Varying an antibody against 4-hydroxy-4-methyl-2-oxoglutarate aldolase

The target is 4-hydroxy-4-methyl-2-oxoglutarate aldolase: MGSEKFPAPVADLCDANASLILTGELRILDPVFQPYGQCRSFSGRVVTMRVLEHNAGLRALLEAPGEGRVLLLDGGGSKRCALIGGTLAEVARRSGWAGAVVNGCVRDVDDVNGCAIGVRALASNPRKPGKRGATEMHVDVDVGGAVVRDGEWLYTDSDGIIVCDREIYG

The starting antibody Fv is: VH: EVQLVQSGAEVKKPGSSVKVSCKASGGTLSSSAISWVRQAPGQGLEWMGGIFAIFGYTNYAQKFQGRVTITADESTSTAYMELSSLRSEDTAVYYCARSGLLEGYFDSWGQGTLVTVSS VL: NFMLTQPHSVSESPGKTVTISCTRSSGPISSRNVYWYQQRPGSAPTTVIYRGDKLASGVPDRFSGSIDSSSNSASLTISGLKTEDEADYYCQSYDSSTSNWVFGGGTKLTVL

Here is the predicted structure of the unmutated complex.
């Protein structure tokens, strides 16, 4: 084992970094996300993307080398369609993404759950996303009751999701 | 690494427009965002705007909103910046700069294009 | 909206160490949202530091970046100064709320 750092459980990260919660640097997202995919815990530096009921260009983004990053896909909380399904989950896994947190829905849940990646989403929905629409990259997103900024660090396991403006340790 | 080659220097009259090109080689624009940054003589760098061609997303600095148009032609791997209603204070070197989809910082720069606005 | 303030100029002798500051006017400076560019006379800028403290490819390790949260500032430090380091240096941060880039005013480094 080289110089690997092993991520602590999210609860331990909160305990060890309690002063950052008080300052607002470390935020705990509201408990509204459901786990999908085989990786029930994951962490990484966030790339933010905001859309409404479409996923135009999402495949091209996920095909870029992920380098252990986490996509925070803000669909505005809409549950009227899915934004990511089995095919895109496999693209993300293949490209080295740690996972995705979706403020919206997923589809192809059985396929997503067979994929060695982590996904968090509000719910599942069988309906396809649209193919066109406004896309914003690297913007602040208001997700799970917190403002999450591009390049922040996200940690998640079965207990929940936290974000911090810096990498943290247990 | 993607190389960016810009069009040549231009001399323009006040009130006219200029369109500067930025051709990418060693990659495509579909995996890139292209920004335009200018530098007046003896001054610092000033971001003007940028385009994520694959998303159809452009964003402009407020100072240039309404005067600048940034476009991309993926078939030729070329981005364009057009600045209208030119004034003498628009005399500057105009750079294009590339960033990847996942990082917003500039990892490649064009050589610059001098635009001189004079009567 | 925020501004990044740099000293107009700094100078130091070859072999010595210089530090160039970059102070953010509002909102907290983020360690992952600071970038440094070098521009030699007559040339396009090149990236020196990205994400606060990471060296761009080909940049000597005598260049380093750091963040001081208490002063809400970033610093570019160059040790073992060489005459080839004489350039203008710009800090930069991305404003993720508007997808805009903000540059500092630039610092002219003279190596005497």
């Amino acid at each position: 084992m080289g110089s690997e750092k092993f991520p602590a459980p999210v609860a331990d990260l909160c305990d060890a970094n309690a002063s950052l919660i008080l300052t607002g640097e470390l935020r705990i997202l509201d408990p509204v996300f459901q786990p999908y995919g085989q990786c029930r815990s994951f962490s990484g530096r966030v790339v933010t993307m905001r859309v409404l009921e479409h996923n135009a260009g999402l495949r091209a983004l996920l095909e870029a080398p992920g380098e252990g990053r986490v996509l925070l896909l803000d669909g505005g909380g809409s549950k009227r369609c899915a934004l990511i399904g089995g095919t895109l989950a496999e693209v993300a896994r293949r490209s080295g993404w740690a996972g995705a947190v979706v403020n919206g829905c997923v589809r192809d849940v059985d396929d997503v759950n067979g994929c060695a990646i982590g996904v968090r989403a509000l719910a599942s929905n069988p309906r396809k996303p649209g193919k066109r629409g406004a896309t914003e990259m690297h913007v602040d997103v208001d997700v799970g009751g917190a403002v999450v900024r591009d390049g922040e660090w996200l940690y998640t396991d079965s207990d929940g999701i936290i974000v911090c403006d810096r990498e943290i340790y247990g | 690494e993607v190389q960016l080659v810009q069009s040549g220097a231009e001399v323009k009259k006040p009130g006219s427009s200029v369109k500067v090109s930025c051709k990418a080689s060693g990659g495509t624009l579909s995996s890139s965002a292209i920004s335009w940054v200018r530098q007046a003589p003896g001054q610092g760098l000033e971001w003007m705007g940028g385009i994520f061609a694959i998303f159809g997303y452009t964003n402009y600095a407020q100072k240039f909103q309404g005067r600048v148009t940034i476009t991309a032609d993926e078939s030729t791997s070329t981005a364009y910046m057009e600045l209208s209603s030119l004034r003498s204070e628009d005399t500057a070197v105009y750079y294009c700069a590339r960033s990847g989809l996942l990082e917003g910082y500039f990892d490649s720069w064009g050589q610059g294009t001098l635009v001189t606005v004079s009567s | 909206n925020f501004m990044l303030t740099q000293p107009h100029s700094v100078s130091e002798s070859p072999g010595k160490t210089v530090t160039i500051s970059c102070t953010r006017s509002s909102g907290p400076i983020s360690s992952r949202n600071v970038y440094w560019y070098q521009q030699r006379p007559g040339s396009a800028p090149t990236t020196v530091i990205y994400r606060g403290d990471k060296l761009a490819s080909g940049v000597p390790d005598r260049f380093s970046g750091s963040i001081d949260s208490s002063s809400n500032s970033a610093s570019l430090t160059i040790s073992g100064l060489k005459t080839e380091d004489e350039a203008d240096y710009y800090c930069q941060s991305y404003d993720s709320s508007t997808s805009n880039w903000v540059f500092g005013g630039g610092t002219k480094l003279t190596v005497l």

All structures and binding outcomes here are computed by a model rather than measured.

The first variant, H:p.Leu102Gly, is less likely to bind than the start, by the model. (H: and L: mark the antibody's heavy and light chains, each numbered sequentially; target residues have no prefix.) In CDR-H3, H:Leu102 nestles against Val47, Leu61, Ala64, Arg69 and Trp97. Glycine offers this largely hydrophobic patch no side chain, and no reliable pose emerges. The start remains the working design.

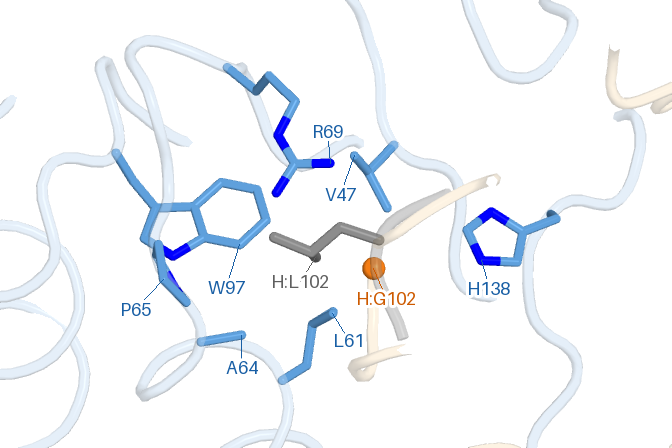
H:p.Leu102Gly near Val47, Leu61 and Trp97, with the old side chain gray, the new residue orange and target residues blue. These views use one predicted model apiece and draw its polar contacts as dashes; the text counts only contacts that most of the models share.

H:p.Phe55Ser, in CDR-H2, also lowers the predicted chance of binding. The phenylalanine lies against Gly57, Thr135 and Met137, a surface that small, polar serine probably cannot cover. The antibody's placement becomes uncertain.

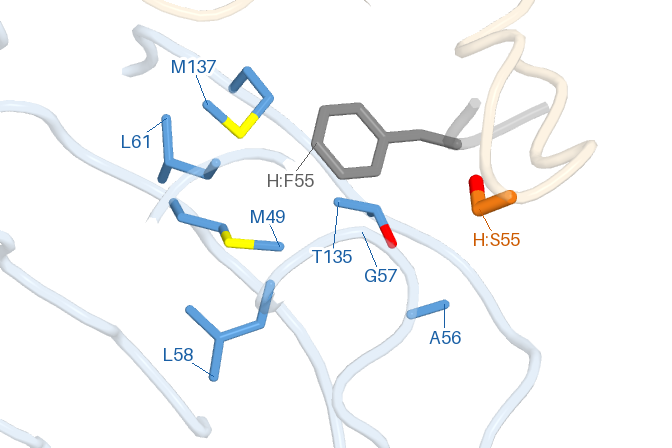
H:p.Phe55Ser beside Gly57, Thr135 and Met137.

With H:p.Leu101Tyr, the model finds binding less likely. This CDR-H3 leucine touches Leu61 while its backbone hydrogen-bonds to His138. Tyrosine yields no dependable structure, perhaps because its rigid ring fits the space poorly.

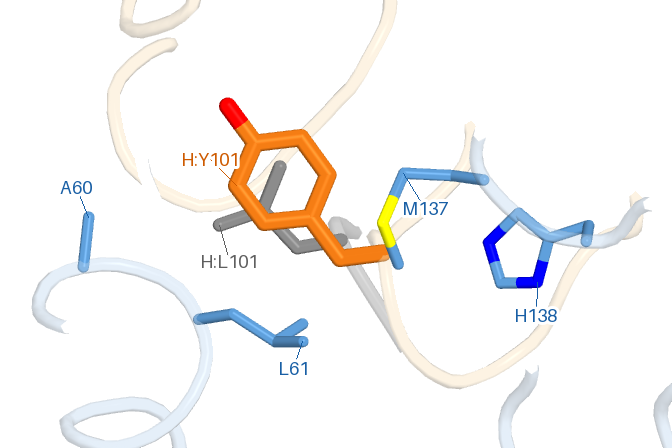
H:p.Leu101Tyr near Leu61 and His138.

H:p.Leu102Tyr is predicted to be less likely to bind. Leucine's fit between Val47, Leu61 and Trp97 gives way to an unresolved pose. A flat ring with a polar tip may not suit that patch.

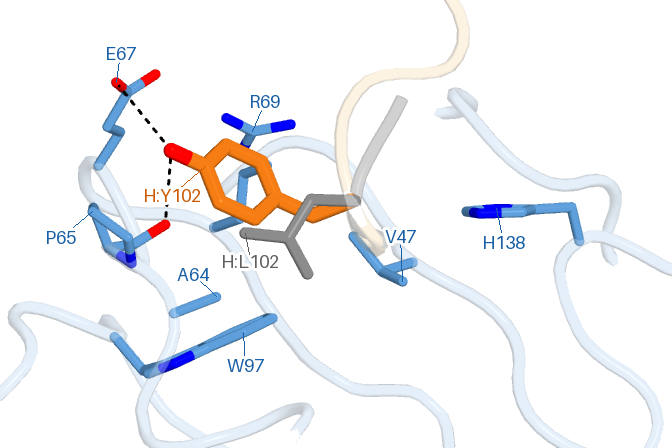
H:p.Leu102Tyr among Val47, Arg69 and Trp97.

H:p.Leu101Ser reduces the modelled likelihood of binding. Serine could in principle keep the backbone bond to His138, but the model cannot place this variant with confidence. Taken with tyrosine, this suggests the position prefers a medium-sized nonpolar side chain.

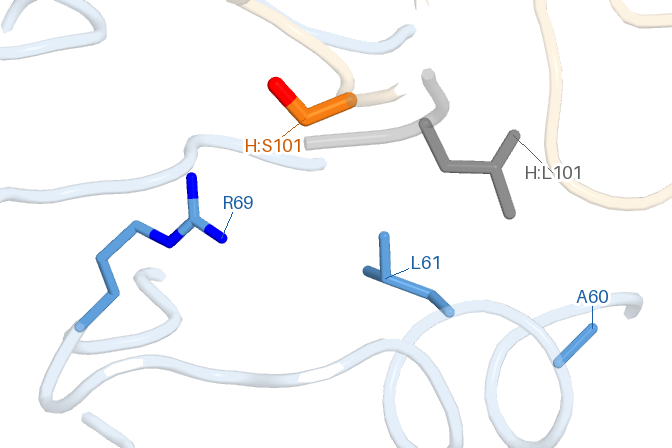
H:p.Leu101Ser overlaid on the working design's pose, near Ala60 and Leu61.

In CDR-L3, L:p.Ser96Leu makes binding less likely, by the model. The serine holds Asp140 through both a backbone-to-backbone hydrogen bond and a further hydrogen bond. Leucine adds bulk and removes the hydroxyl, which may explain why no clear pose remains.

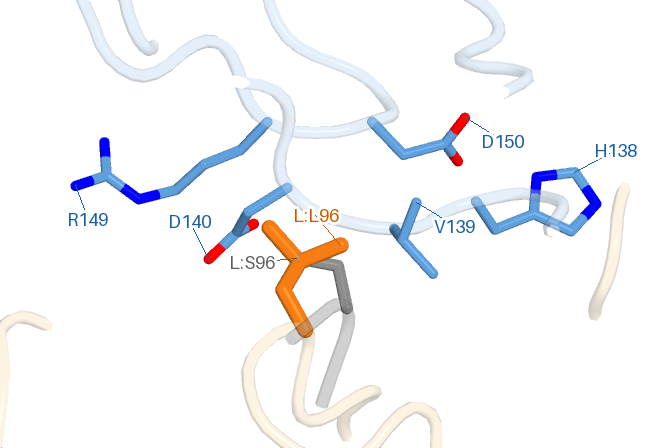
L:p.Ser96Leu overlaid on the working design's pose, near Val139 and Asp140.

The model rates H:p.Leu102Gln less likely to bind. Glutamine is near leucine in size, but would bring a polar amide to the patch around Leu61 and Trp97. The docking is uncertain, suggesting that size alone is not enough.

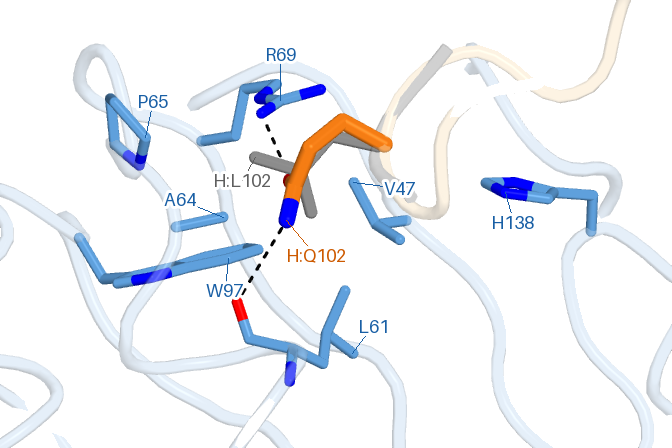
H:p.Leu102Gln facing Leu61, Ala64 and Trp97.

For H:p.Leu102Phe, the computed odds of binding fall. Phenylalanine is hydrophobic, yet gives no trustworthy replacement for leucine's packing. Alongside glycine, tyrosine and glutamine, it implies that the patch favors leucine's branched shape as well as its oiliness.

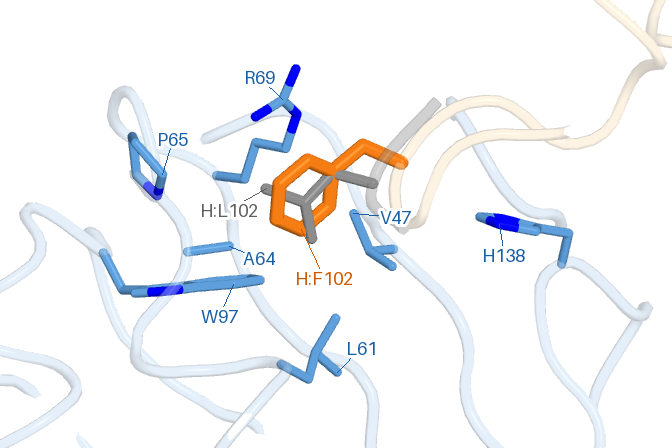
H:p.Leu102Phe near Val47, Leu61 and Trp97.

H:p.Glu103Phe comes out less likely to bind in the model. This CDR-H3 glutamate forms salt bridges with Arg45 and Arg69. A neutral ring cannot balance their positive charge, a plausible reason that the pose becomes doubtful. The working design is still the start.

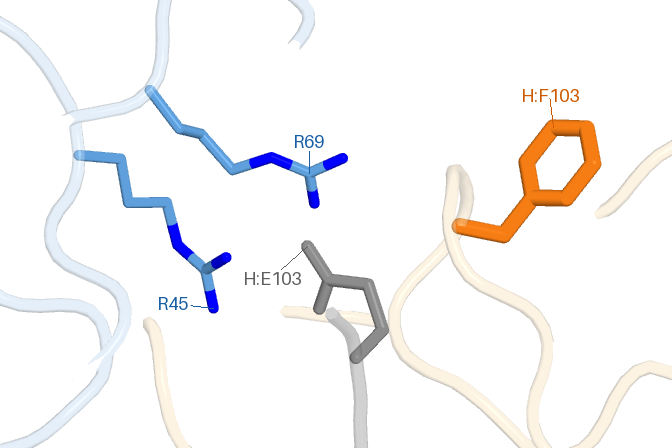
H:p.Glu103Phe overlaid on the working design's pose, beside Arg45 and Arg69.

H:p.Phe52Tyr is far more likely to bind, by the model, and becomes the working design. In CDR-H2, the phenylalanine touches Met137 and His138. Tyrosine keeps only Met137, while L:Tyr94 gains a contact with Glu136. The change adds just a hydroxyl, and no hydrogen bond from it to the target appears, so the contacts do not explain so large a gain.

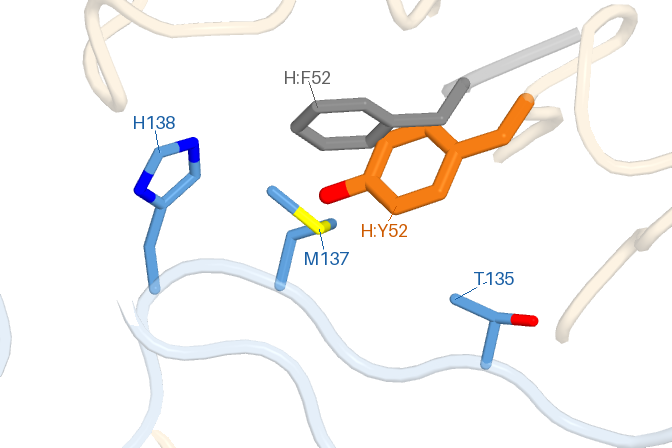
H:p.Phe52Tyr near Thr135, Met137 and His138.

Adding H:p.Phe106Leu makes binding more likely in the model, and the change is kept. Neither side chain at this CDR-H3 position touches the target consistently, and H:Leu101 loses its contact with Leu61. The smaller residue may alter how the loop sits, but the contacts give no direct explanation.

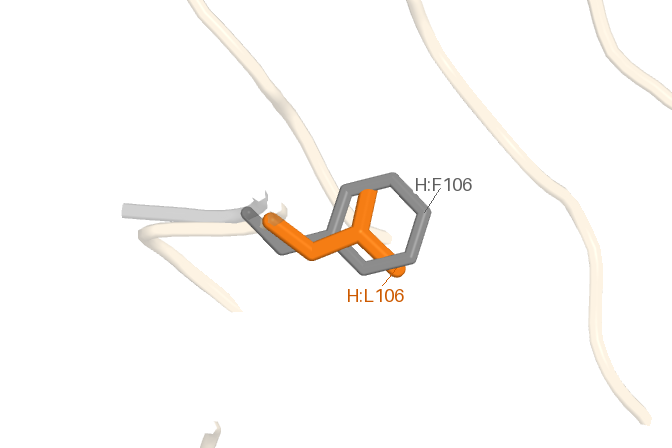
H:p.Phe106Leu, with no target residue close enough to show.

H:p.Phe55Trp is predicted to be far less likely to bind than this working design. Tryptophan puts a larger ring system where phenylalanine meets the surface around Met137, and no convincing pose results. Since serine also loses ground, the site seems to suit something of phenylalanine's size.

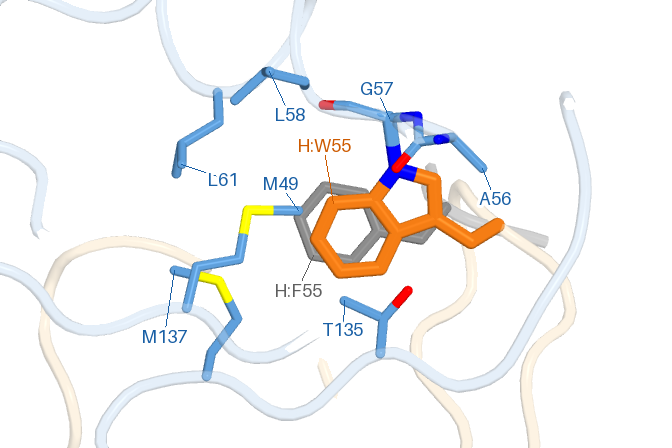
H:p.Phe55Trp among Met49, Gly57 and Met137.

With H:p.Tyr57Glu, the modelled chance of binding drops sharply. In the working design, this CDR-H2 tyrosine rests on Ala134 and Thr135. Glutamate leaves the complex poorly defined, possibly because it trades a broad ring for a charge that neither residue complements.

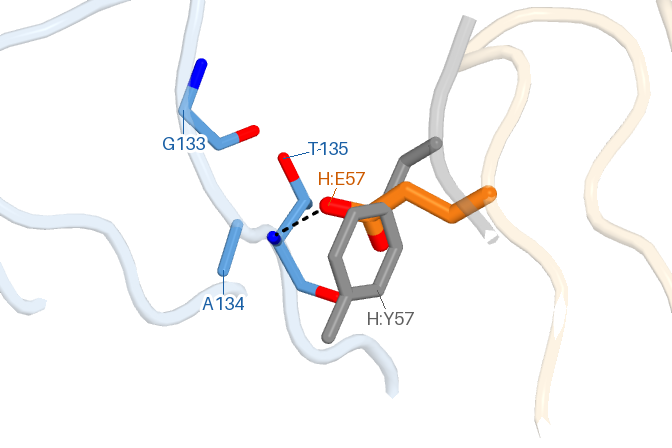
H:p.Tyr57Glu beside Ala134 and Thr135.

L:p.Ser30Glu, in CDR-L1, makes binding far less likely, according to the model. The serine hydrogen-bonds to Asp140. Glutamate would instead set one negative charge near another, and that repulsion may be why the antibody has no settled position.

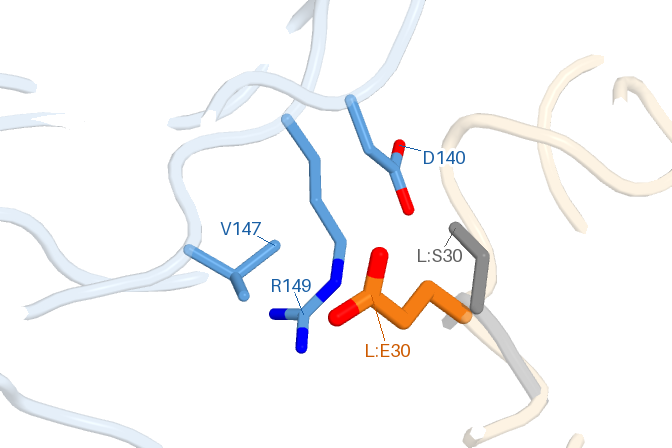
L:p.Ser30Glu overlaid on the working design's pose, near Asp140 and Arg149.

The model judges H:p.Ser99Thr less likely to bind, so serine stays. Neither residue makes lasting contact with the target from this CDR-H3 position. Elsewhere, H:Leu101 regains Leu61, H:Glu103 gains a salt bridge to Arg69, and L:Arg51 meets Gly151. These gains do not account for the decline, a reminder that added contacts need not improve a prediction.

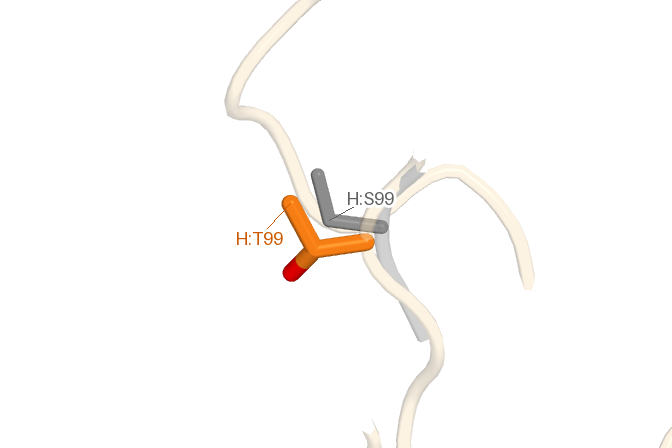
H:p.Ser99Thr, with no target residue near enough to draw.

H:p.Gly104Thr makes binding far more likely, by the model, and joins the working design. In CDR-H3, glycine only grazes His138, whereas threonine packs against it. The pose shifts: H:Tyr52 reaches His138, H:Ile54 meets Gly57, and H:Tyr57 exchanges Ala134 for Glu136. Meanwhile, L:Ser30 loses its hydrogen bond to Asp140 and L:Arg32 leaves Arg149. Threonine probably fills space beside the histidine, and its branched side chain may also stiffen the loop.

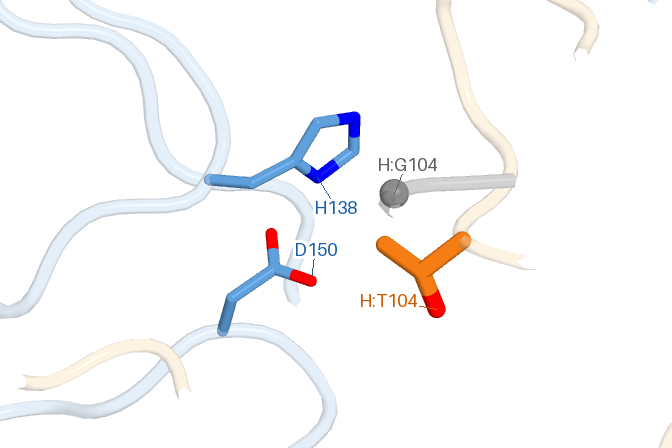
H:p.Gly104Thr near His138 and Asp150.

The highest-ranked design combines H:p.Phe52Tyr, H:p.Phe106Leu and H:p.Gly104Thr. By the model, it is far more likely to bind than the start, and its interface is confidently predicted.

Its sequence is: VH: EVQLVQSGAEVKKPGSSVKVSCKASGGTLSSSAISWVRQAPGQGLEWMGGIYAIFGYTNYAQKFQGRVTITADESTSTAYMELSSLRSEDTAVYYCARSGLLETYLDSWGQGTLVTVSS VL: NFMLTQPHSVSESPGKTVTISCTRSSGPISSRNVYWYQQRPGSAPTTVIYRGDKLASGVPDRFSGSIDSSSNSASLTISGLKTEDEADYYCQSYDSSTSNWVFGGGTKLTVL

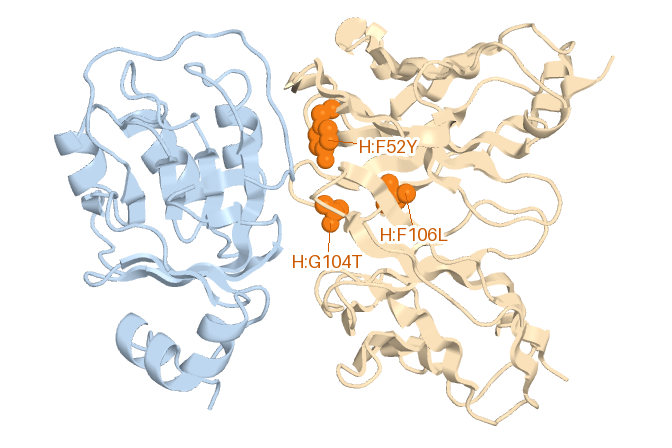
The final complex, with the target pale blue, the antibody pale orange and side chains that differ from the start as orange spheres.

Against this target, the predictions favor a closely fitted CDR-H3. H:Leu102 covers Leu61, Ala64 and Trp97 and hydrogen-bonds to Arg69 through its backbone, while H:Leu101 touches Leu61 and makes a backbone bond to His138. Both positions prefer leucine to every small, polar or aromatic replacement tried. Next to them, acidic H:Glu103 pairs with Arg69 and compact H:Thr104 sits against His138. Without steady target contact, H:Ser99 is preferred to threonine and H:Leu106 to phenylalanine.

Around Met137, the predictions favor aromatic rings in CDR-H2: H:Tyr52, H:Phe55 and H:Tyr57. The light chain adds hydrogen bonds, from L:Tyr94 to the backbone of His138 and from small, polar L:Ser96 to Asp140. The modelled results argue against shrinking or enlarging H:Phe55, swapping the ring of H:Tyr57 for an acid or the acid of H:Glu103 for a ring, and placing a bulky hydrophobic group or a negative charge beside Asp140.